# Replacing residues in a nanobody against a Sphingomonas PqqD family protein

Target sequence: MPAAMASIRYVRAKELLEAKLGDELVALDVEGGHCFGFNAVAADIWQLLDRPIAFDALHHALTGQYEVDADECRAELRSCLADLEAQGLVRIVSGDG

Starting nanobody, numbered sequentially along its chain: QVQLQESGGGVVGPGGSLRLACAFSGRTLNIAAVAWFRQTPGEERDFVAAIFRFGFITSYGDFVEGRFTITRDNAKNTVNLQMNFLKPEDTADYYCAASDSSRIEDPDYYWGQGTQVTVSS

Predicted complex (target, then binder):
């Protein structure tokens, strides 16, 4: 149950040791002992998450950059964010703005 | 239910390569994650690699050290593990597992039968 009327935003929950591999990203979670691979789309999402950002802003940035169906992009973005949250890489914050 | 079948195991010399495949069938639309684990006799299963529903993100155990690559082919309902620069320490039974959750350490995985990888000196 939501506790507030404020918009929900997403932000990185961890600092990773990152290396670019073309348009993709390889990242090491030293504390967790996992190495992550982000494809080009996930790497772009990860870059946008360095500051709190709302879902609709992420969706707008991706549909402006990639020629994709808006509803398909929304479904894939939701899945990507859920995957990142489950790995402890992204957290949800409340706030105006 | 989801059914999983591993293939591609075998015997290889140190520094060699193998490609494992996991074919999954049944109700596959709910699968959020597919992972590989490995196990040696008398030890717990070690996480090797995972790939998530749309393939945007992959995860690897630290012992992989960039040597393995997990990929997903949704058209063929398969997940592949390319293993390069194999070491004797990589000798194990390799299991494919699927989950409707993105949690890597989810106890409700559907498991395959396993495929043996032997790296002999």
């Amino acid at each position: 149950m939501p506790a507030a009327m404020a918009s929900i935003r997403y932000v990185r929950a961890k600092e990773l040791l990152e290396a670019k591999l073309g348009d993709e990203l390889v990242a090491l979670d030293v504390e967790g002992g996992h190495c992550f691979g982000f494809n080009a789309v996930a790497a772009d999402i990860w870059q946008l998450l360095d500051r709190p950002i709302a879902f609709d802003a992420l969706h707008h940035a991706l549909t402006g950059q990639y020629e994709v169906d808006a509803d398909e992009c929304r479904a894939e973005l939701r899945s990507c964010l859920a995957d990142l949250e489950a790995q402890g890489l992204v957290r949800i914050v409340s706030g105006d703005g | 239910q989801v059914q999983l079948q591993e293939s591609g195991g075998g015997v290889v010399g140190p520094g060699g390569s193998l490609r494992l495949a996991c074919a999954f069938s049944g109700r596959t639309l709910n699968i959020a994650a597919v992972a590989w684990f490995r196990q040696t006799p008398g030890e717990e299963r070690d996480f090797v690699a995972a790939i998530f529903r749309f393939g945007f993100i992959t995860s690897y155990g630290d012992f992989v050290e960039g040597r393995f690559t997990i990929t997903r082919d949704n058209a063929k309902n398969t997940v592949n593990l390319q293993m390069n620069f194999l070491k004797p320490e990589d000798t194990a039974d390799y299991y494919c597992a699927a989950s409707d959750s993105s949690r890597i350490e989810d106890p409700d995985y559907y498991w395959g039968q396993g495929t043996q990888v032997t790296v002999s000196s």

Every structure and outcome here comes from computed predictions, not measurements.

## Trial 1: alanine in place of Ser102, serine in place of Ile104

In the binder's CDR3, Ser102 hydrogen-bonds to target Asp83 and, through its backbone, Gln87, which Ile104 also touches. Basically, this pair pushes predicted binding downward. No reliable pose emerges, but losing the hydroxyl at 102 or the bulk at 104 could be responsible.

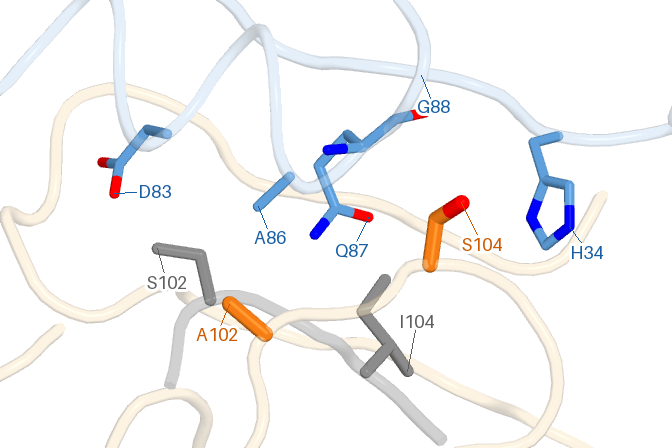
The Ala102 and Ser104 replacements near target Asp83 and Gln87, with old side chains gray, new ones orange and target residues blue. These views use one predicted model apiece and draw its polar contacts as dashes; some don't hold up in repeat predictions, and the text doesn't count them.

## Trial 2: arginine in place of Thr58, tyrosine in place of Ser102

Thr58 in CDR2 hydrogen-bonds to the backbone of target Gly37, in a strand, while Ser102 meets a target helix at Asp83. With these replacements, the binder likely ranks below the current lead in predicted binding. Its placement is uncertain; either larger side chain might crowd a close polar contact.

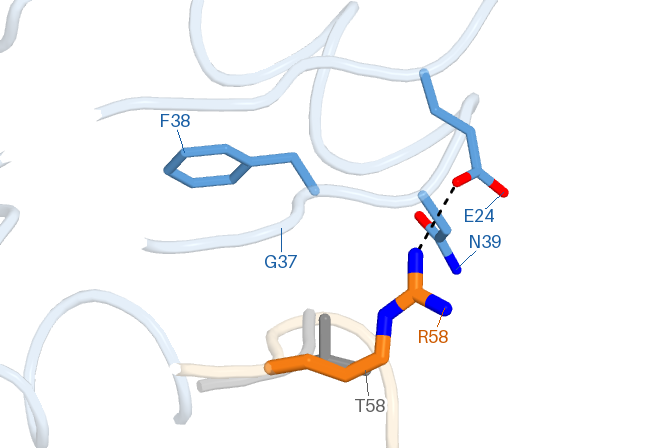
The Arg58 replacement near target Gly37 and Asn39.

## Trial 3: asparagine in place of Phe52, valine in place of Ser59

In CDR2, Phe52 lies against target Asp83 and Gln87, and Ser59 hydrogen-bonds to target His34 and touches Phe36. This variant is expected to bind much more weakly than the current lead. It has no dependable pose, perhaps because it gives up both a broad ring and a hydrogen-bonding group.

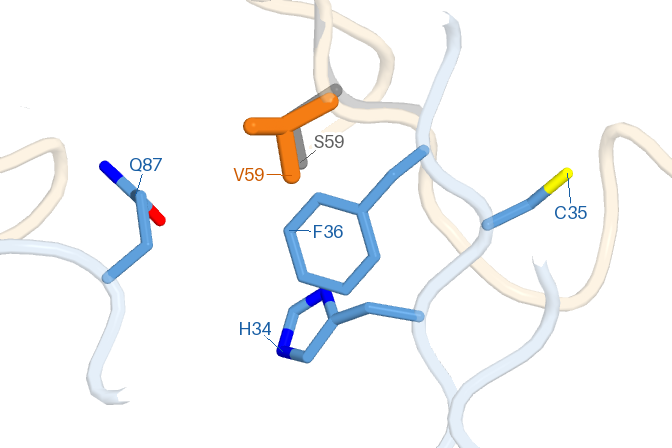
The Val59 replacement near target His34 and Phe36.

## Trial 4: leucine in place of Phe52, tyrosine in place of Phe56

Binder Phe52 covers target Asp83 and Gln87. Phe56, also in CDR2, pairs backbones with target Asn39 and sits against Val41, Glu76 and Cys80. The replacements seem to diminish modelled affinity sharply. The new contacts are unclear, and either the lost ring or the added hydroxyl could be the cause.

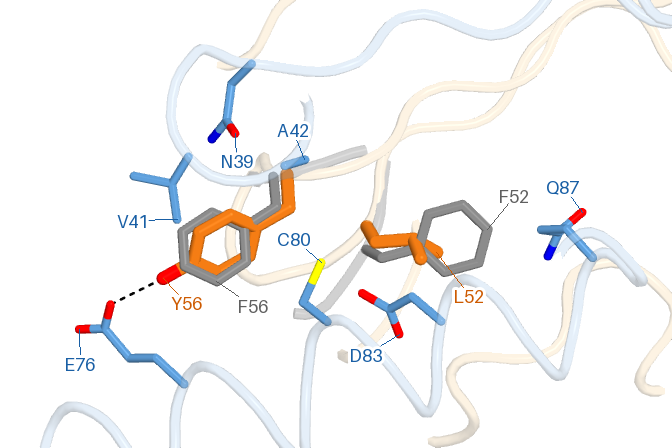
The Leu52 and Tyr56 replacements near target Val41, Cys80 and Asp83.

## Trial 5: tyrosine in place of Phe56, threonine in place of Ile104

Binder Phe56 rests by target Val41 and Cys80, and binder Ile104 by target Gln87. Predicted binding after these replacements: greatly reduced, with no trustworthy pose. Tyrosine has now featured in two large losses, suggesting that this partly nonpolar site disfavors a hydroxyl, though neither trial isolates it.

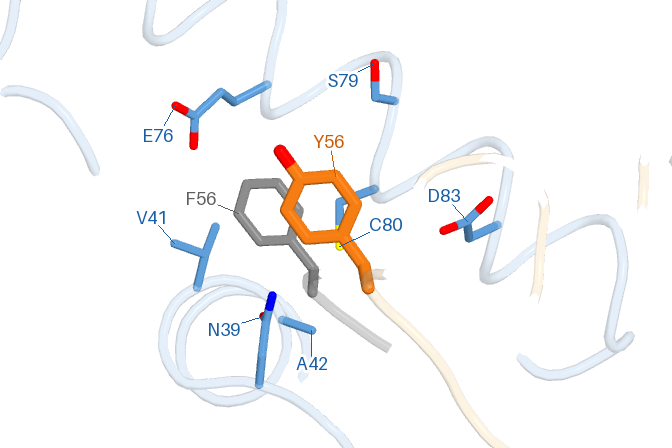
The Tyr56 replacement near target Val41, Glu76 and Cys80.

## Trial 6: leucine in place of Ile57, lysine in place of Ser59, arginine in place of Ser102

Binder Ile57 touches target Phe38 and Leu84, while the two serines hydrogen-bond to target His34 and Asp83, respectively. Basically, this trio pushes predicted binding far upward, and the variant becomes the current lead.

Leu57 keeps the old contacts and adds target Phe36, Asp83 and Gln87. Lys59 runs along target His34 and Phe36 and hydrogen-bonds to Gln87. Arg102 forms a salt bridge with target Asp83, hydrogen-bonds to Ser79 and touches Ala82. Longer reach, different branching and complementary charge plausibly tie the binder to both strand and helix, but the credit cannot be divided.

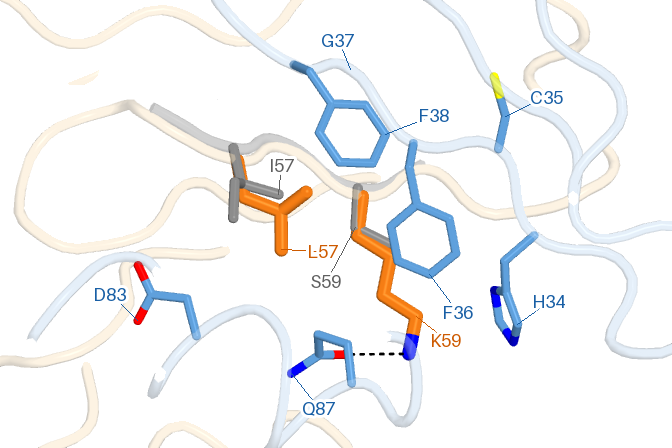
The Leu57 and Lys59 replacements near target His34, Phe36, Phe38 and Gln87.

## Trial 7: leucine in place of Ala33, serine in place of Phe52

Ala33 in CDR1 makes no consistent target contact, whereas binder Phe52 leans on target Asp83 and Gln87. With this pair, the binder likely ranks far below the current lead in computed binding. The pose shifts: Ser52 hydrogen-bonds to target Glu76, and Leu33 still has no steady partner. The ring may have helped position the binder along the helix.

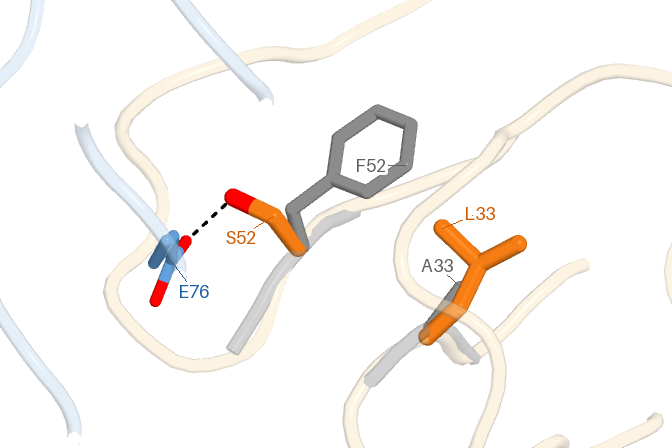
The Leu33 and Ser52 replacements with target Glu76, the old binder overlaid on the new pose.

## Trial 8: tyrosine in place of Arg102, glycine in place of Arg103

In CDR3, Arg102 pairs with target Asp83, and Arg103 hydrogen-bonds to the backbone of target Ala86. This variant is predicted to show much weaker binding than the current lead. No convincing pose results. Tyrosine cannot supply the salt bridge, and glycine may loosen the loop.

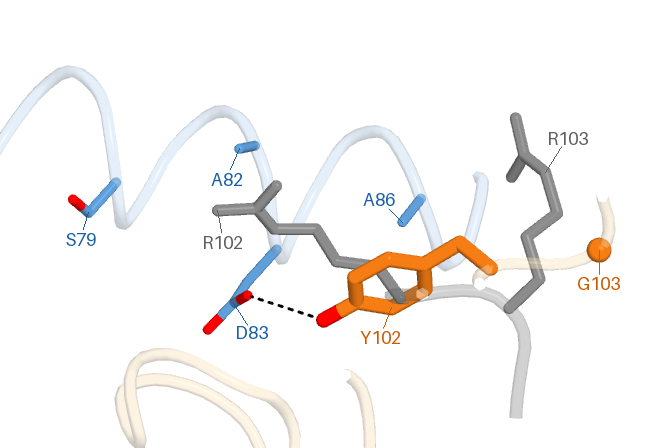
The Tyr102 and Gly103 replacements near target Asp83 and Ala86.

## Trial 9: serine in place of Asn30, methionine in place of Phe56

Asn30 in CDR1 has no lasting target contact, while binder Phe56 touches target Val41, Glu76 and Cys80. The pair seems to enhance predicted affinity, and both replacements carry forward.

Met56 keeps those contacts and the backbone bond to target Asn39, and also nestles against Asn39 and Ala42. Binder Leu57 loses touch with target Gln87. A flexible nonpolar chain probably fits between the helices better than a rigid ring, although Ser30, still without a steady contact, could contribute indirectly.

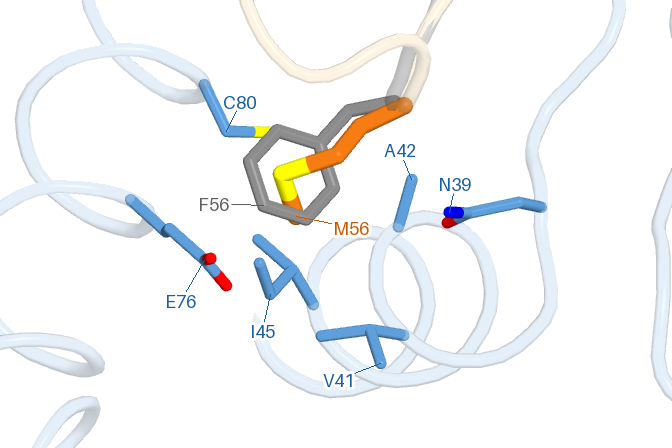
The Met56 replacement near target Val41, Ala42 and Cys80.

## Trial 10: arginine in place of Phe52, glutamine in place of Arg53, serine in place of Ile104

Binder Phe52 rests on target Asp83 and Gln87. Arg53 only grazes target Ser79 and Asp83, as Ile104 does target Gln87. Modelled binding after these replacements: sharply reduced. The pose is unresolved; the lost ring is the likeliest suspect because it made the most substantial contact.

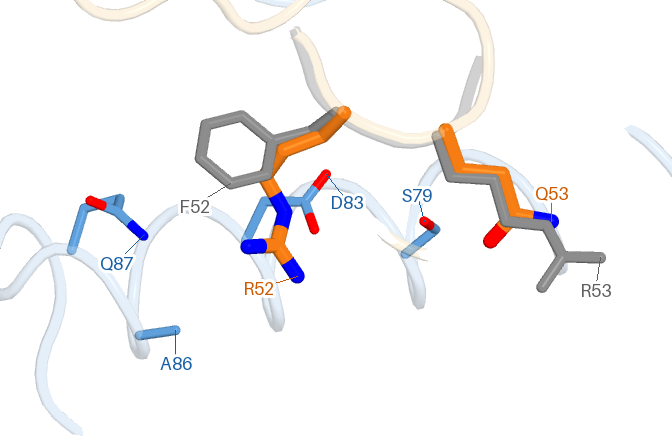
The Arg52 and Gln53 replacements, overlaid on the earlier pose, near target Ser79, Asp83 and Gln87.

## Trial 11: methionine in place of Val34, tryptophan in place of Phe52

Val34 in CDR1 has no regular target partner, and binder Phe52 lies over target Asp83 and Gln87. With these replacements, the binder likely ranks above the current lead in predicted binding, so both are kept.

Trp52 touches the same residues, perhaps covering them more fully. Binder Arg102 gains a hydrogen bond to target Ser79's backbone and keeps its salt bridge, but loses packing against Asp83 and Ala86. Binder Arg103 now rests on that alanine. Met34 makes no steady contact, so any contribution is presumably indirect.

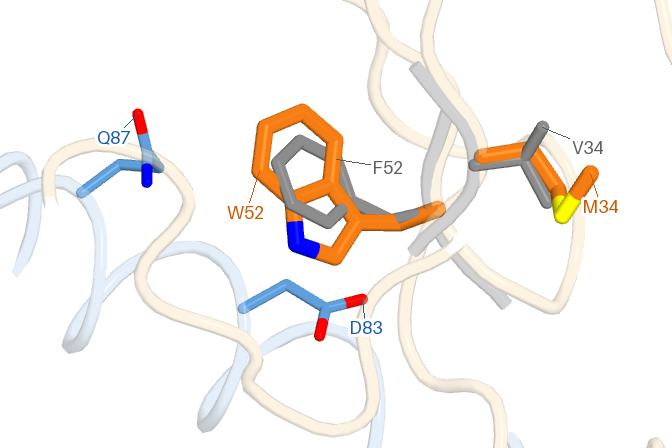
The Met34 and Trp52 replacements with target Asp83 and Gln87.

## Trial 12: tryptophan in place of Phe54, histidine in place of Leu57, asparagine in place of Thr58

In CDR2, Phe54 touches target Glu76 and Ser79, Leu57 meets target Phe36, Phe38, Asp83 and Leu84, and Thr58 bonds to target Gly37. This variant is expected to bind far more weakly than the current lead. It lacks a reliable pose. Polar histidine on a largely hydrophobic patch is one possible cause.

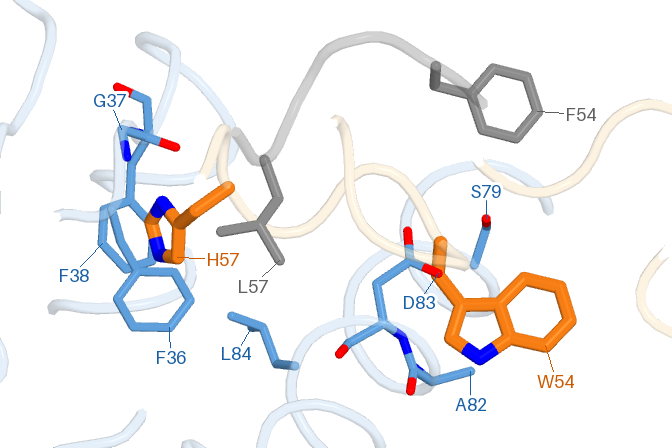
The Trp54 and His57 replacements, overlaid on the earlier pose, near target Phe38, Ser79 and Leu84.

## Trial 13: asparagine in place of Trp52, serine in place of Arg102, aspartate in place of Glu105

Binder Trp52 and Arg102 both engage target Asp83, while Glu105 in CDR3 brushes target Ala86 and Gln87. The replacements seem to diminish computed affinity greatly. Asn52 hydrogen-bonds to target Asp83, Ser102 hardly reaches it, and Asp105 stays peripheral. The new bond apparently cannot repay the lost ring and salt bridge.

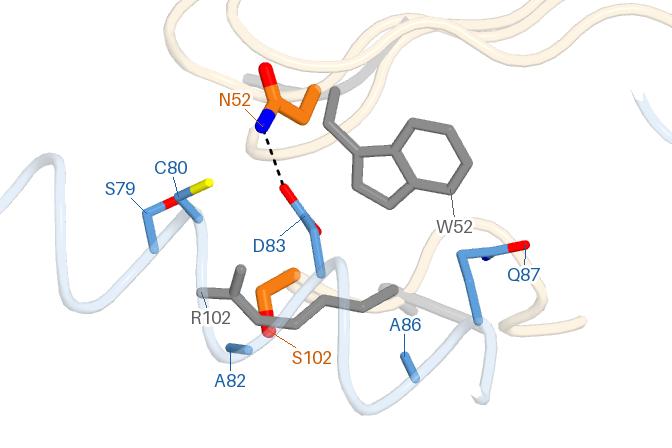
The Asn52 and Ser102 replacements near target Ser79, Asp83 and Gln87.

## Trial 14: lysine in place of Trp52, tryptophan in place of Lys59

Binder Trp52 covers target Asp83 and Gln87, and binder Lys59 hydrogen-bonds to the latter. Predicted binding after this swap: much reduced. Lys52 touches only target Asp83, while Trp59 meets target His34, Phe36 and Gln87 without the hydrogen bond. Binder Leu57 and Arg103 also lose contacts, suggesting that the swap disturbs neighboring packing.

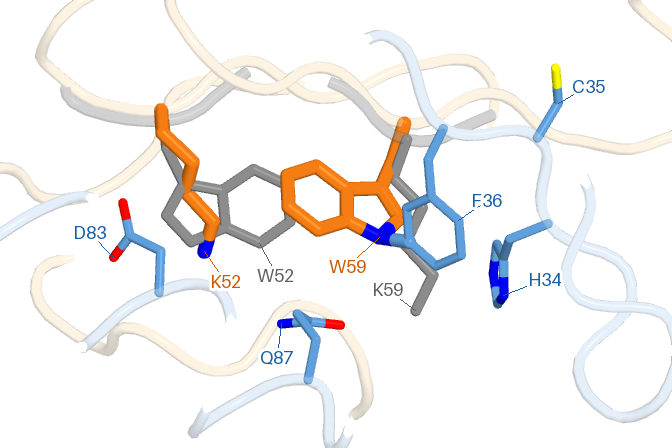
The Lys52 and Trp59 replacements near target His34, Phe36, Asp83 and Gln87.

## Trial 15: histidine in place of Gly55, lysine in place of Arg102

Gly55 in CDR2 skims target Asn39, while binder Arg102 engages target Ser79, Ala82, Asp83 and Gln87. Basically, this pair pushes modelled binding far downward. Lys102 retains only the Ala82 contact, binder Arg103 leaves target Ala86, and His55 remains marginal. Positive charge alone seems insufficient without arginine's branched hydrogen-bond donors, though replacing glycine may also strain CDR2.

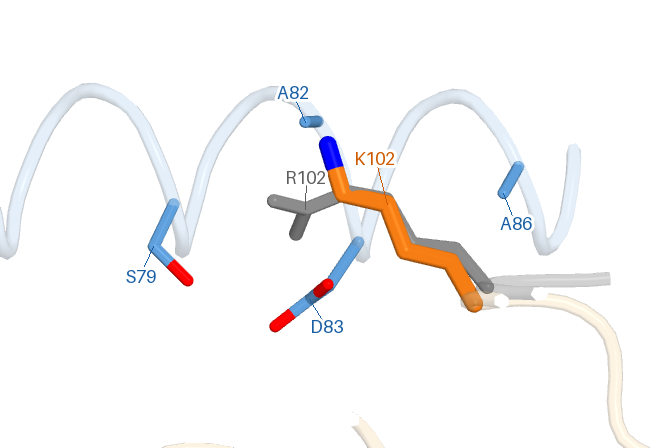
The Lys102 replacement near target Ser79, Ala82 and Asp83.

## Trial 16: leucine in place of Met56, glutamine in place of Arg103

Binder Met56 touches target Asn39, Val41, Ala42, Glu76 and Cys80, and binder Arg103 touches target Ala86. With this pair, the binder likely ranks alongside the current lead in predicted binding, and the lead stays. Gln103 keeps its contact. Leu56 keeps the backbone bond but touches only target Asn39 and Cys80; the contacts do not explain why this is tolerated.

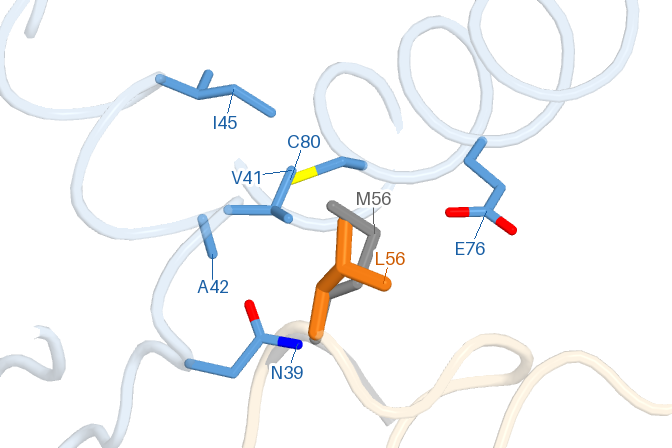
The Leu56 replacement near target Asn39 and Cys80.

## The final design and what this target wants

The best design comes from trial 11 and is predicted to bind far better than the start. It carries Ser30, Met34, Trp52, Met56, Leu57, Lys59 and Arg102.

Final sequence: QVQLQESGGGVVGPGGSLRLACAFSGRTLSIAAMAWFRQTPGEERDFVAAIWRFGMLTKYGDFVEGRFTITRDNAKNTVNLQMNFLKPEDTADYYCAASDSRRIEDPDYYWGQGTQVTVSS

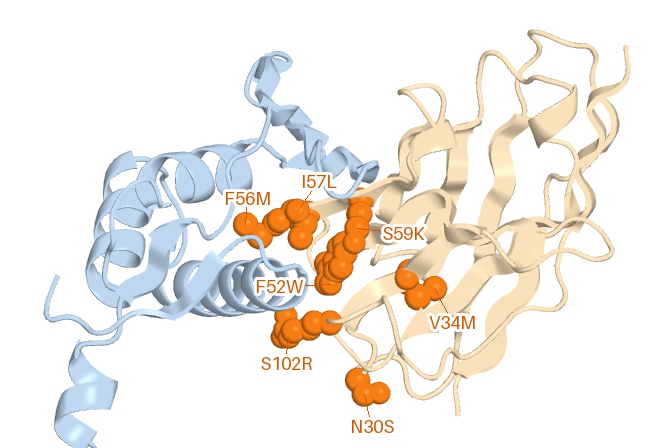
The final complex, target pale blue and binder pale orange, with side chains that differ from the start as orange spheres.

The predictions favor backbone pairing of binder positions 56, 58 and 60 with target Asn39, Gly37 and Cys35. Around this, they favor a large aromatic at 52, flexible nonpolar methionine or leucine at 56, leucine at 57 on the hydrophobic patch, and lysine at 59 reaching target Gln87. Binder Phe54 stays against the helix, where arginine at 102 joins target Ser79 and Asp83.

They argue against a nonaromatic residue at binder position 52, tyrosine at 56, and giving up Arg102, even for lysine. Because every trial combines replacements, these preferences for single positions remain inferences.